The starting design is an antibody Fv that sits against a largely helical COX assembly mitochondrial protein from Blastocladiales. Every structure and outcome here is a computational prediction, and nothing comes from an assay.

Target: MKTLTRRDEEEVLKAVRKEALLKCDDLVKAYTECCAGRWVSVAWKCRTQLRAMNECLHPHTSEAVMDAKRQEILARKTATSASEPQSSQQ

Starting Fv: VH: QVQLVESGPALVKPTQTLTLTCSFSGFSVLNLSEPISWIRQPPGKALEWLALIFLFGVKFYSSSLKTRLTISKDTSKSQVVLTMTNMDPVDTATYYCARISLSEEYPGFGFDLWGRGTLVTVSS VL: QPVLTQPPSASGTPGQRVTISCSGSSSNARFVLWSWYQQVPGTAPKLLIYGNNNRASGVPDRFSGSKSATSASLAISGLQSEDEADYYCAAYDESPNNDLVFGGGTKLTVL

The predicted pose of the binder on its target:
Amino acid sequence: MKTLTRRDEEEVLKAVRKEALLKCDDLVKAYTECCAGRWVSVAWKCRTQLRAMNECLHPHTSEAVMDAKRQEILARKTATSASEPQSSQQ
Amino acid sequence: QVQLVESGPALVKPTQTLTLTCSFSGFSVLNLSEPISWIRQPPGKALEWLALIFLFGVKFYSSSLKTRLTISKDTSKSQVVLTMTNMDPVDTATYYCARISLSEEYPGFGFDLWGRGTLVTVSS
Amino acid sequence: QPVLTQPPSASGTPGQRVTISCSGSSSNARFVLWSWYQQVPGTAPKLLIYGNNNRASGVPDRFSGSKSATSASLAISGLQSEDEADYYCAAYDESPNNDLVFGGGTKLTVL
């Protein structure tokens, strides 16, 4: 791994999370709707929706997905540096 | 490993609005699925539940304090924010944020991760 | 507002079993999903029991919870000096207020 900063890692997390939520949107909405008006009874009445949502989210937030995004950002940073034409300013 | 950190400590004057932030330390997308609550404890007194926010903005408030409380979640900053209006010296307390762990298998919940707490003092 | 009443104090000697009670006092309240917390002075509370009788991760077997219709109990067997702390029950008041309610706390002294 060449040069991911702490800020880059935060960008990776945000991007992966955003994509996972989009891919699991129907299940996130189902859980959220189940929670509405169901304070503590959520603890058992929404277990099916919670499980389904988490089962959808987990593969889209895995370390493999995180690593793929890290490599995508590294490749973009490397390609940007290499493709910049530099007049001899040094 | 996830940790919760409350903002503060804070000194506020009577009638002012208190704003507290609960931040998640560490990188984890699992912060999205677990509800966060605020609980306070006046010096030498019992715990008092204030508010709770579920994933994506479903919210619950203590019935006795609900007109003074607003809770929100900023998922882009991994933060939960509590606002409490019209502060009074009786509101002096340690304020905790805590995570609710919901079981996928068994009925029940508990506050299984607590911040260290932050002292809020309300005085003239 | 519904109240959960705990004895203000309890005591025991090492090796004893102690029980801390928690009772609901409102005739219209329906308390469900009892939980118990330990608080060592100067620290944040720690979850012991949730869902009436399930031990939280890392909590020794000597801690146990039980409930009846309007009350709950925390039992500590094989009492140890490090068990000296404040103990809080909590339950959800399902109707009419939908509030989480904490008990007043019990100070346990190990003699």

H: and L: mark the binder's heavy and light chains, each numbered sequentially; unprefixed residues belong to the target. CDR-H1 lies against Leu13, Arg17 and Thr61, while CDR-H3 follows the helix from Val40 to Asn54. H:Phe54 covers Cys35 and Val42, and H:Trp49, H:Leu52, H:Phe60 and L:Tyr92 gather around Trp39 in a target loop.

Each design is built on and compared with the best so far, called the template. Mutations come in groups, so any explanation involving a single residue is an inference.

## Design 1

H:Val58Gln changes a contact with Cys35, H:Phe109Leu one with Val40 and Ala43, and L:Asp99Ser a residue with no lasting contact. Upon these mutations, the complex is predicted to form more readily, and this becomes the template. H:Gln58 hydrogen-bonds to the Arg38 backbone, which valine's side chain cannot do and which may explain the gain. H:Leu109 keeps both partners with less bulk, and L:Ser99 grazes Trp39.

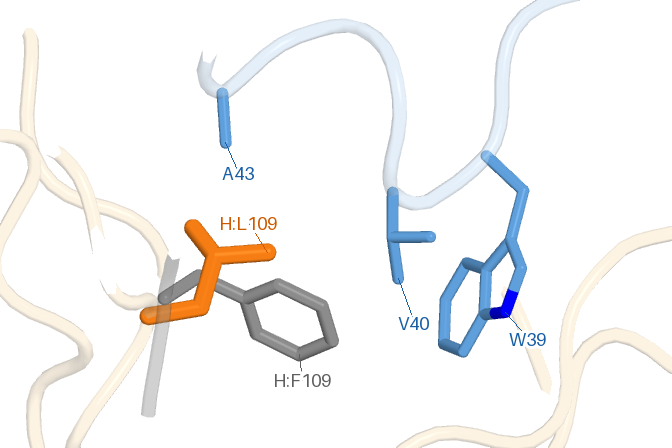
H:Phe109Leu beside Trp39, Val40 and Ala43, with the old side chain gray, the new one orange and target residues blue. Here and below, any dashes link polar atoms that lie close in one sampled model; the text goes by what most predictions agree on, which may be fewer bonds.

## Design 2

H:Phe27Gly, H:Phe54Ile and H:Phe60Trp replace rings resting on Leu13 and Met66, on Val42, and on Trp39, respectively. Introduced into the template, they are a large setback for predicted binding. No reliable pose emerges, though removing two rings and enlarging a third plausibly spoils the fit.

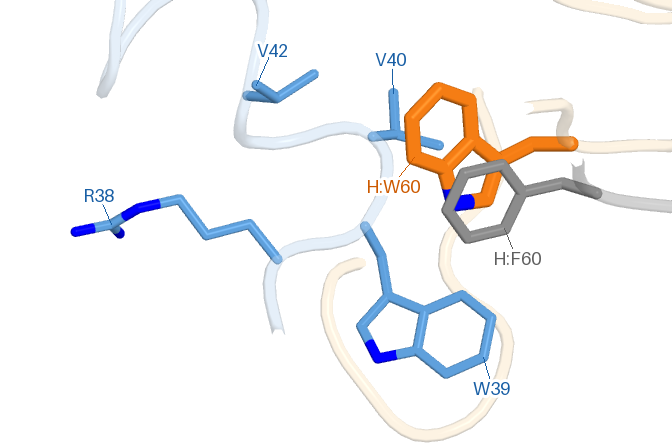
H:Phe60Trp near Arg38, Trp39 and Val42.

## Design 3

H:Phe54Ile, at Val42, now comes with H:Pro107Val at Trp44 and H:Leu109His at Val40 and Ala43. Checked in silico, this looks like a major downgrade. The placement is too uncertain to assign contacts. Histidine may be too polar for that patch, and losing proline may loosen CDR-H3.

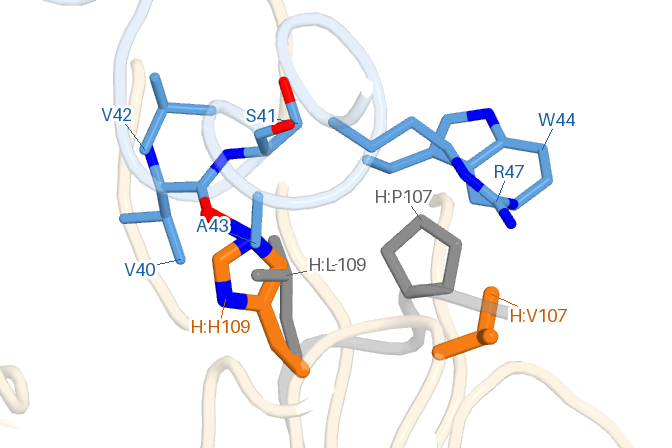
H:Leu109His and H:Pro107Val near Val40, Ala43 and Trp44.

## Design 4

H:Glu104Gln alters a residue contacting Arg47, Arg51 and Asn54. It comes with H:Phe60Leu on Trp39, L:Leu33Pro on Trp44 and L:Ser95Thr at the edge of Trp39. The modelled complex forms far less readily, with no dependable pose. Losing a negative charge beside two arginines is one suspect, and reduced cover for the tryptophans is another.

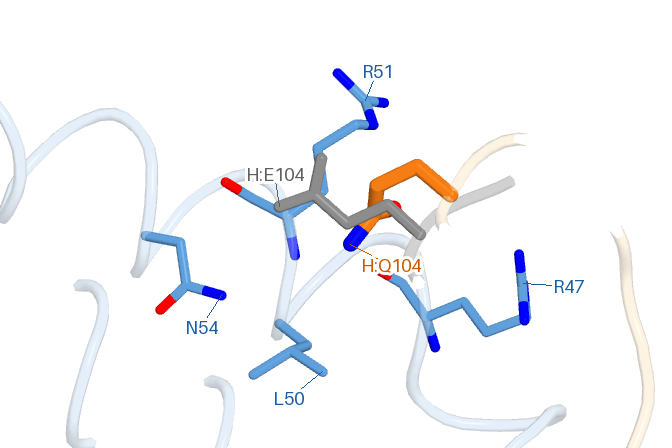
H:Glu104Gln among Arg47, Leu50, Arg51 and Asn54.

## Design 5

H:Phe27Trp enlarges the ring on Leu13 and Met66, while H:Pro107Ile and L:Leu33Ser replace two partners of Trp44. Together they are a setback for predicted binding. The new contacts cannot be trusted, but serine would offer an indole ring little nonpolar surface.

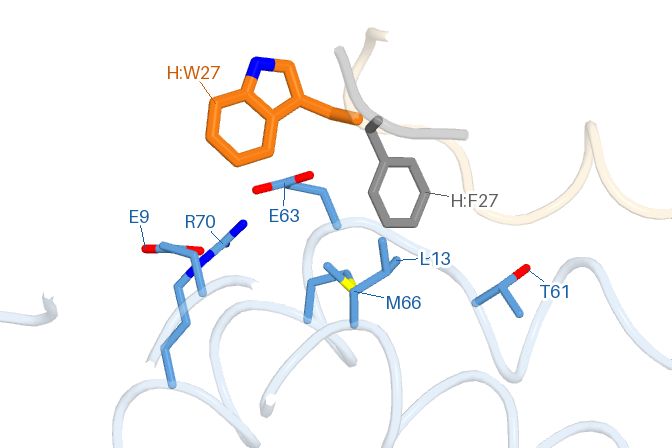
H:Phe27Trp near Leu13, Thr61 and Met66.

## Design 6

H:Leu32Phe changes a residue lying against Arg17, Leu21 and Leu57, and H:Ser33Thr one brushing Leu50, Met53 and Asn54. H:Leu109Phe restores the ring at Val40 and Ala43. In silico, this looks like a downgrade. H:Phe32 keeps only Arg17, H:Thr33 skims Leu57, and H:Phe109 loses steady contact. Leucine apparently fits both hydrophobic sites better than a rigid ring.

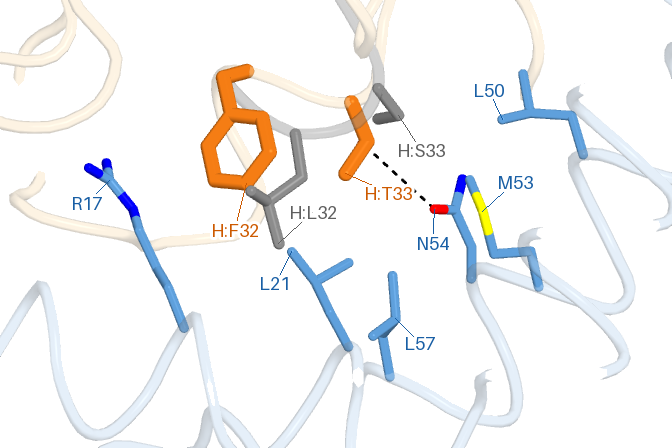
H:Leu32Phe and H:Ser33Thr near Arg17, Leu21, Met53 and Leu57.

## Design 7

H:Glu104Asp shortens the residue at Arg47, Arg51 and Asn54, and H:Glu105Asp one whose backbone bonds to Arg47. Alongside are H:Ser33Ala near Leu50 and L:Asn98Asp on Trp39. The complex is predicted to form less readily. H:Asp104 holds only Arg51, and H:Asp105 loses the Arg47 bond. Both keep their charge, which suggests that reach matters along this helix.

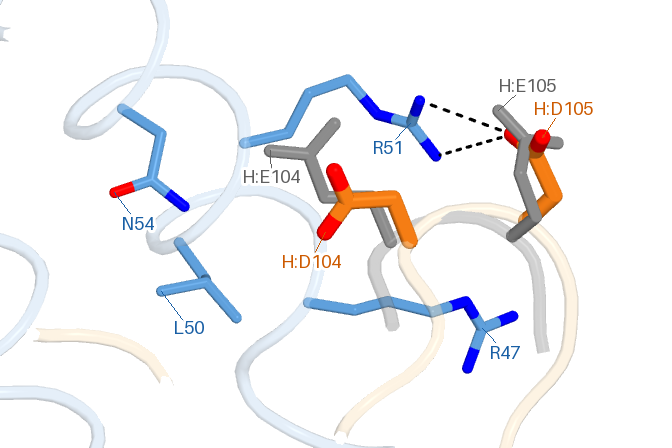
H:Glu104Asp and H:Glu105Asp beside Arg47, Arg51 and Asn54.

## Design 8

H:Phe27Leu trims the residue on Leu13 and Met66. L:Asn98Asp and L:Leu100Ala change a firm and a faint contact with Trp39. The set improves predicted binding and becomes the template. H:Leu27 keeps only Leu13, L:Asp98 stays on Trp39, and L:Ala100 has no regular partner. These contacts do not explain the gain.

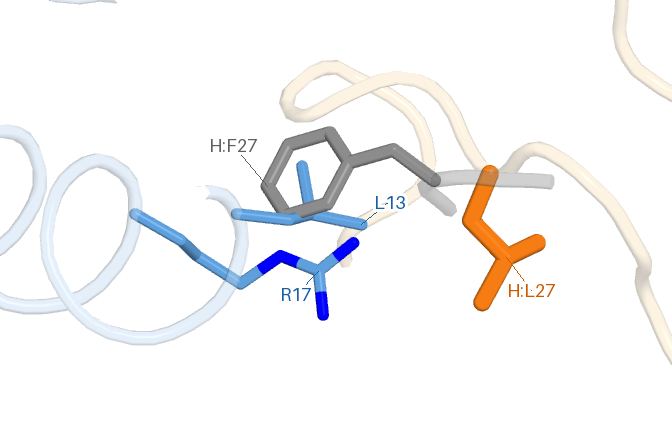
H:Phe27Leu near Leu13 and Arg17, with the old binder laid onto the new pose.

## Design 9

H:Phe60His swaps a ring on Trp39, while H:Ser33Ala and H:Pro35Met change residues now without stable contacts. Checked in silico, this looks like an upgrade, and it is carried forward. H:His60 lies against Arg38 and Trp39 and hydrogen-bonds to the Arg38 backbone. H:Ala33 brushes Tyr31 and Leu50, H:Met35 brushes Trp39, and H:Leu32 gains Val28 and Met53. A polar ring probably suits a loop offering both an aromatic side chain and accessible backbone.

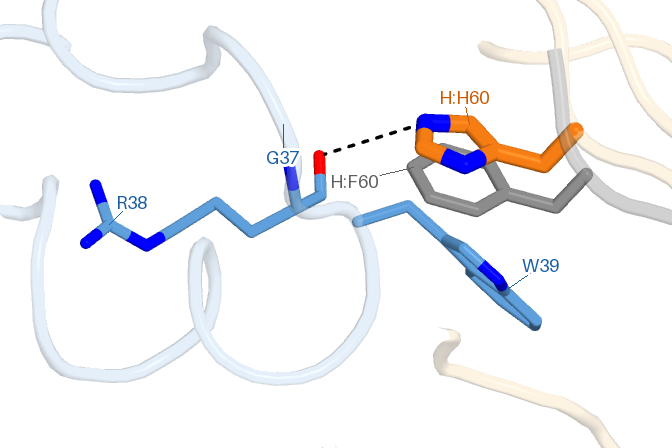
H:Phe60His beside Gly37, Arg38 and Trp39, with the old binder superimposed on the new pose.

## Design 10

H:Leu27Phe reverts a position now off the target, and H:Leu30Val shortens a contact with Leu57 and Thr61. H:Glu105Tyr changes a residue bonded through its backbone to Arg47, and L:Asp93Val one grazing Val40. Upon these mutations, the modelled complex forms more readily, giving a new template. All four positions keep their previous contacts or lack of them, so the cause is unclear, although H:Pro107 regains Trp44.

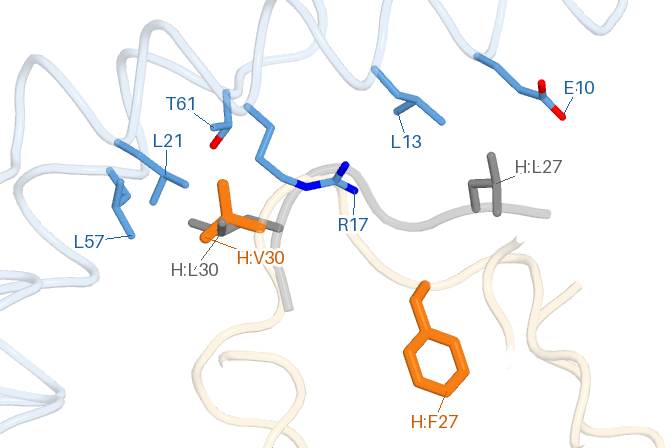
H:Leu30Val and H:Leu27Phe near Leu13, Arg17, Leu57 and Thr61.

## Design 11

H:Ser28Arg and H:Gly108Ser alter light contacts with Arg17 and Ala43. L:Leu33Ile sits at Trp44, and L:Glu94Asp at Ser41 and Trp44. The combination is neutral for predicted binding, so the template stays. L:Asp94 lets go of Ser41, but the mutated positions otherwise keep their partners, probably because the changes are peripheral or conservative.

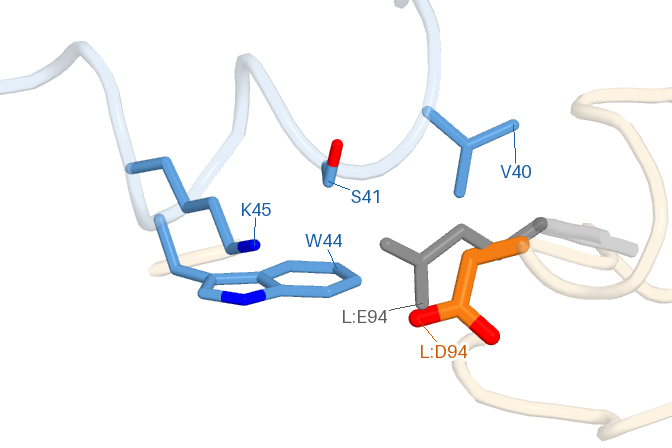
L:Glu94Asp beside Ser41, Trp44 and Lys45.

## Design 12

H:Leu32Ser replaces a side chain nestled against Leu21, Val28 and Met53. It comes with L:Val93Tyr near Val40 and L:Glu94Asp at Ser41 and Trp44. Computationally, it looks like a downgrade. H:Ser32 retains only Met53 and loses its backbone bond to Tyr31, while L:Tyr93 still just grazes Val40. Since L:Glu94Asp also appears in a neutral design, the missing leucine is the likelier cause.

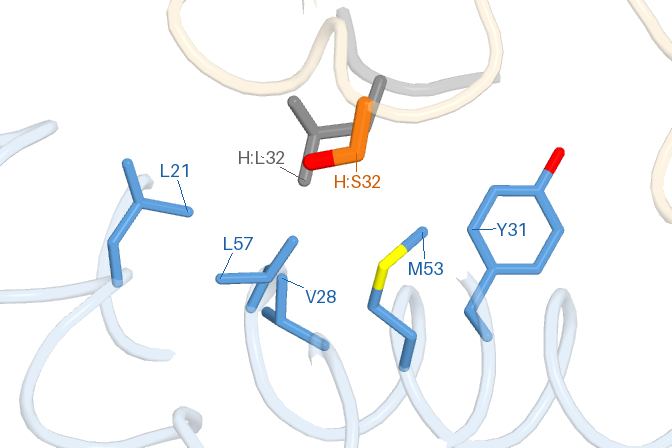
H:Leu32Ser among Leu21, Val28, Tyr31 and Met53.

## Design 13

H:Phe56Gln removes a ring from Tyr31, Thr32 and Cys35. H:Glu104Tyr replaces the residue spanning Arg47, Leu50, Arg51 and Asn54, and H:Ala33Val one brushing Tyr31 and Leu50. The complex is predicted to form much less readily. H:Val33 settles on Leu50, but H:Gln56 hardly reaches the target and H:Tyr104 makes none of glutamate's hydrogen bonds. Two anchors seem to weaken at once.

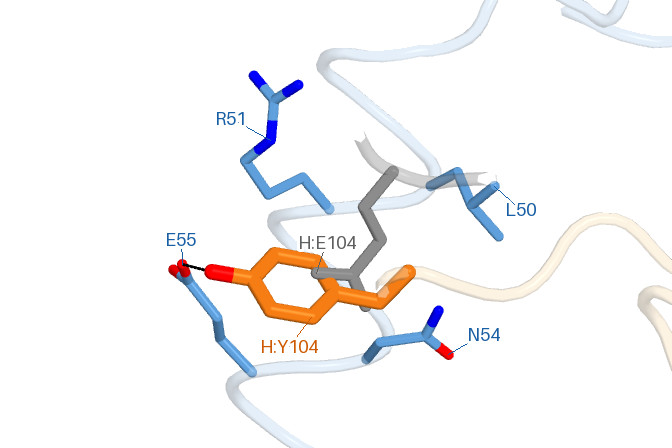
H:Glu104Tyr beside Leu50, Arg51 and Asn54.

## Design 14

H:Phe54Leu changes the ring on Cys35 and Trp39, H:Tyr105Gln the residue backbone-bonded to Arg47, and L:Leu33Ala a partner of Trp44. Introduced together, they are a severe setback for predicted binding. H:Leu54 loses Cys35, while H:Gln105 and L:Ala33 only skim their partners. The smaller side chains likely leave gaps in the interface.

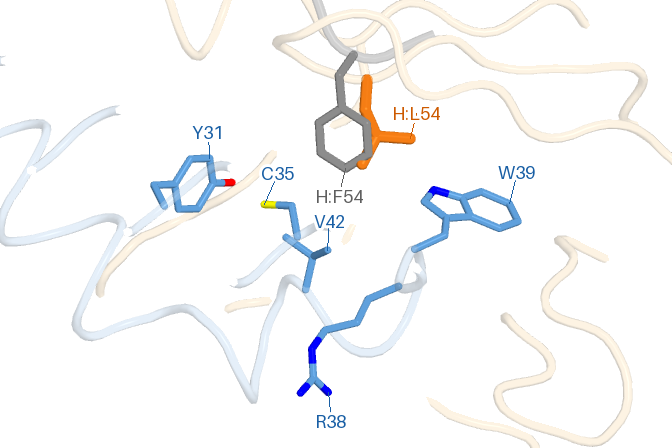
H:Phe54Leu near Cys35, Trp39 and Val42.

## Design 15

H:Ile100Tyr enlarges a residue grazing Trp39, H:Ser103Thr alters one grazing Arg47 and Leu50, and H:Tyr105Gly strips the side chain from the residue bonded to Arg47. In silico, this looks like a steep downgrade. H:Tyr100 gains packing with Trp39 and Val40, but H:Thr103 and H:Gly105 disengage, and H:Glu104 loses its Arg47 bond. Added bulk and a flexible glycine may shift CDR-H3 on the helix.

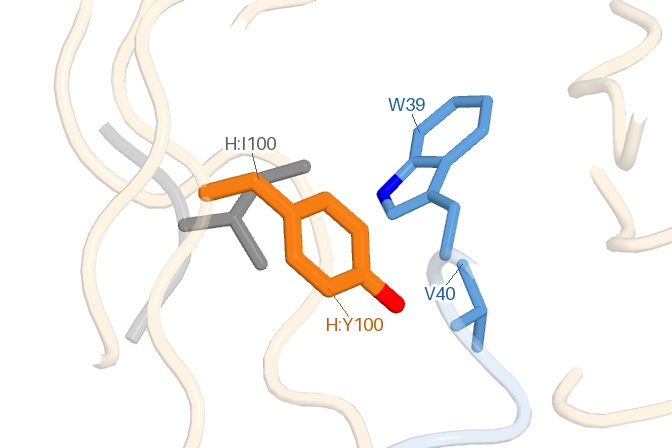
H:Ile100Tyr beside Trp39 and Val40.

## Design 16

H:Leu52Ala trims a partner of Trp39, H:Gly108Asn adds a side chain near Ala43, and H:Leu109Phe enlarges the residue touching Trp39, Val40 and Ala43. The modelled complex forms far less readily. H:Ala52 still meets Trp39, but H:Phe109 keeps only Val40, H:Phe54 leaves Trp39, and H:Tyr105 loses its Arg47 bond. Crowding near Ala43 could be displacing the neighbors.

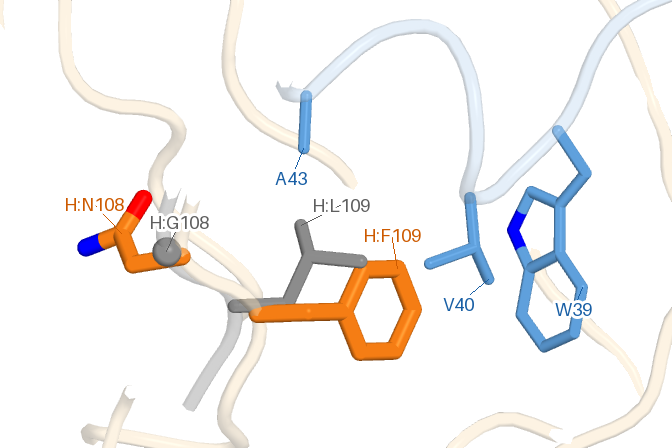
H:Leu109Phe and H:Gly108Asn near Trp39, Val40 and Ala43.

## Design 17

H:Phe56Leu replaces the ring on Tyr31, Thr32 and Cys35, and L:Glu94Phe the acid on Ser41 and Trp44. H:Ile100Leu and L:Ser99Ala alter glancing contacts with Trp39. The set is a large setback for computed binding. H:Leu56 retains only Tyr31, and L:Phe94 trades Trp44 for Val40. H:Leu100 meets Trp39 more fully, apparently without making up for that lost coverage.

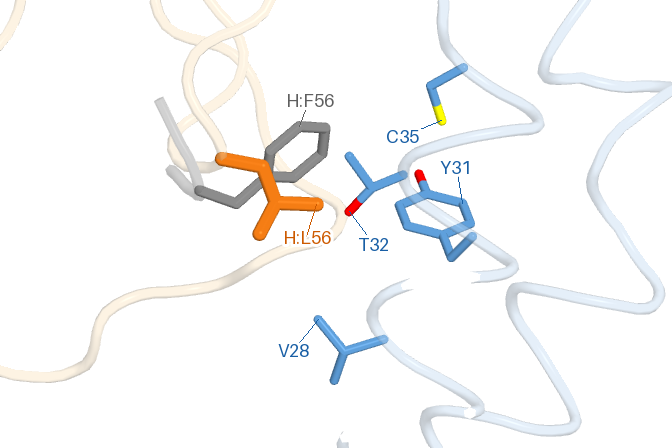
H:Phe56Leu beside Tyr31, Thr32 and Cys35.

## Design 18

H:His60Tyr changes the ring at Arg38 and Trp39, and L:Glu94Asn the residue at Ser41 and Trp44. H:Ser103Asn and H:Tyr106Asp alter faint contacts around Arg47. Checked in silico, it looks like a wash, and the template stays. H:Tyr60 hydrogen-bonds to the backbone of Cys35, Gly37 and Arg38, but H:Gln58 loses its own Arg38 bond, so the changes may offset each other.

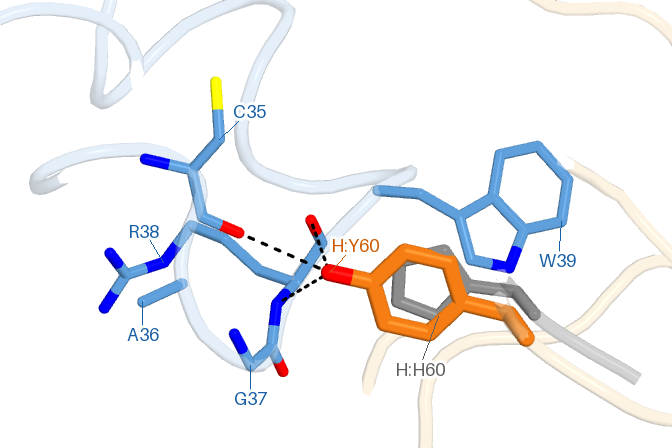
H:His60Tyr beside Cys35, Gly37, Arg38 and Trp39.

## What this target wants

Design 10 is the best overall. Its predicted binding is far better than that of the start, although the modelled interface is only moderately confident. It carries H:Leu30Val, H:Ser33Ala, H:Pro35Met, H:Val58Gln, H:Phe60His, H:Glu105Tyr, H:Phe109Leu, L:Asp93Val, L:Asn98Asp, L:Asp99Ser and L:Leu100Ala.

Its sequence: VH: QVQLVESGPALVKPTQTLTLTCSFSGFSVVNLAEMISWIRQPPGKALEWLALIFLFGQKHYSSSLKTRLTISKDTSKSQVVLTMTNMDPVDTATYYCARISLSEYYPGLGFDLWGRGTLVTVSS VL: QPVLTQPPSASGTPGQRVTISCSGSSSNARFVLWSWYQQVPGTAPKLLIYGNNNRASGVPDRFSGSKSATSASLAISGLQSEDEADYYCAAYVESPNDSAVFGGGTKLTVL

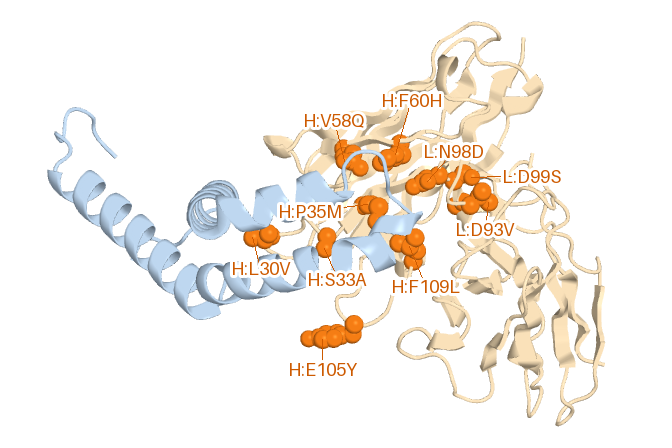
The whole final complex, with the target pale blue, the binder pale orange and side chains that differ from the start as orange spheres.

The predictions favor a hydrophobic enclosure for Trp39, built from H:Met35, H:Trp49, H:Leu52, H:Phe54, H:Leu109 and L:Tyr92. Around it they favor polar side chains that bond to the target's backbone: H:Gln58, L:Asp98 and H:His60, where tyrosine also appears tolerated.

On the helices, they favor H:Phe56 across Tyr31, Thr32 and Cys35, and H:Leu32 against Leu21, Val28 and Met53. Trp44 appears to suit H:Pro107 together with leucine or isoleucine at L:33. Along Arg47 to Asn54 the preference is for H:Glu104, probably for both length and charge, since designs with glutamine, aspartate or tyrosine there all fall behind.

Allowing that no mutation is tested alone, the predictions argue against removing the rings at H:54 and H:56, putting rings at H:32 or H:109, and shrinking H:Leu32 or L:Leu33. They also give no support to adding contact with Trp39 at the expense of the hold on the flanking helices.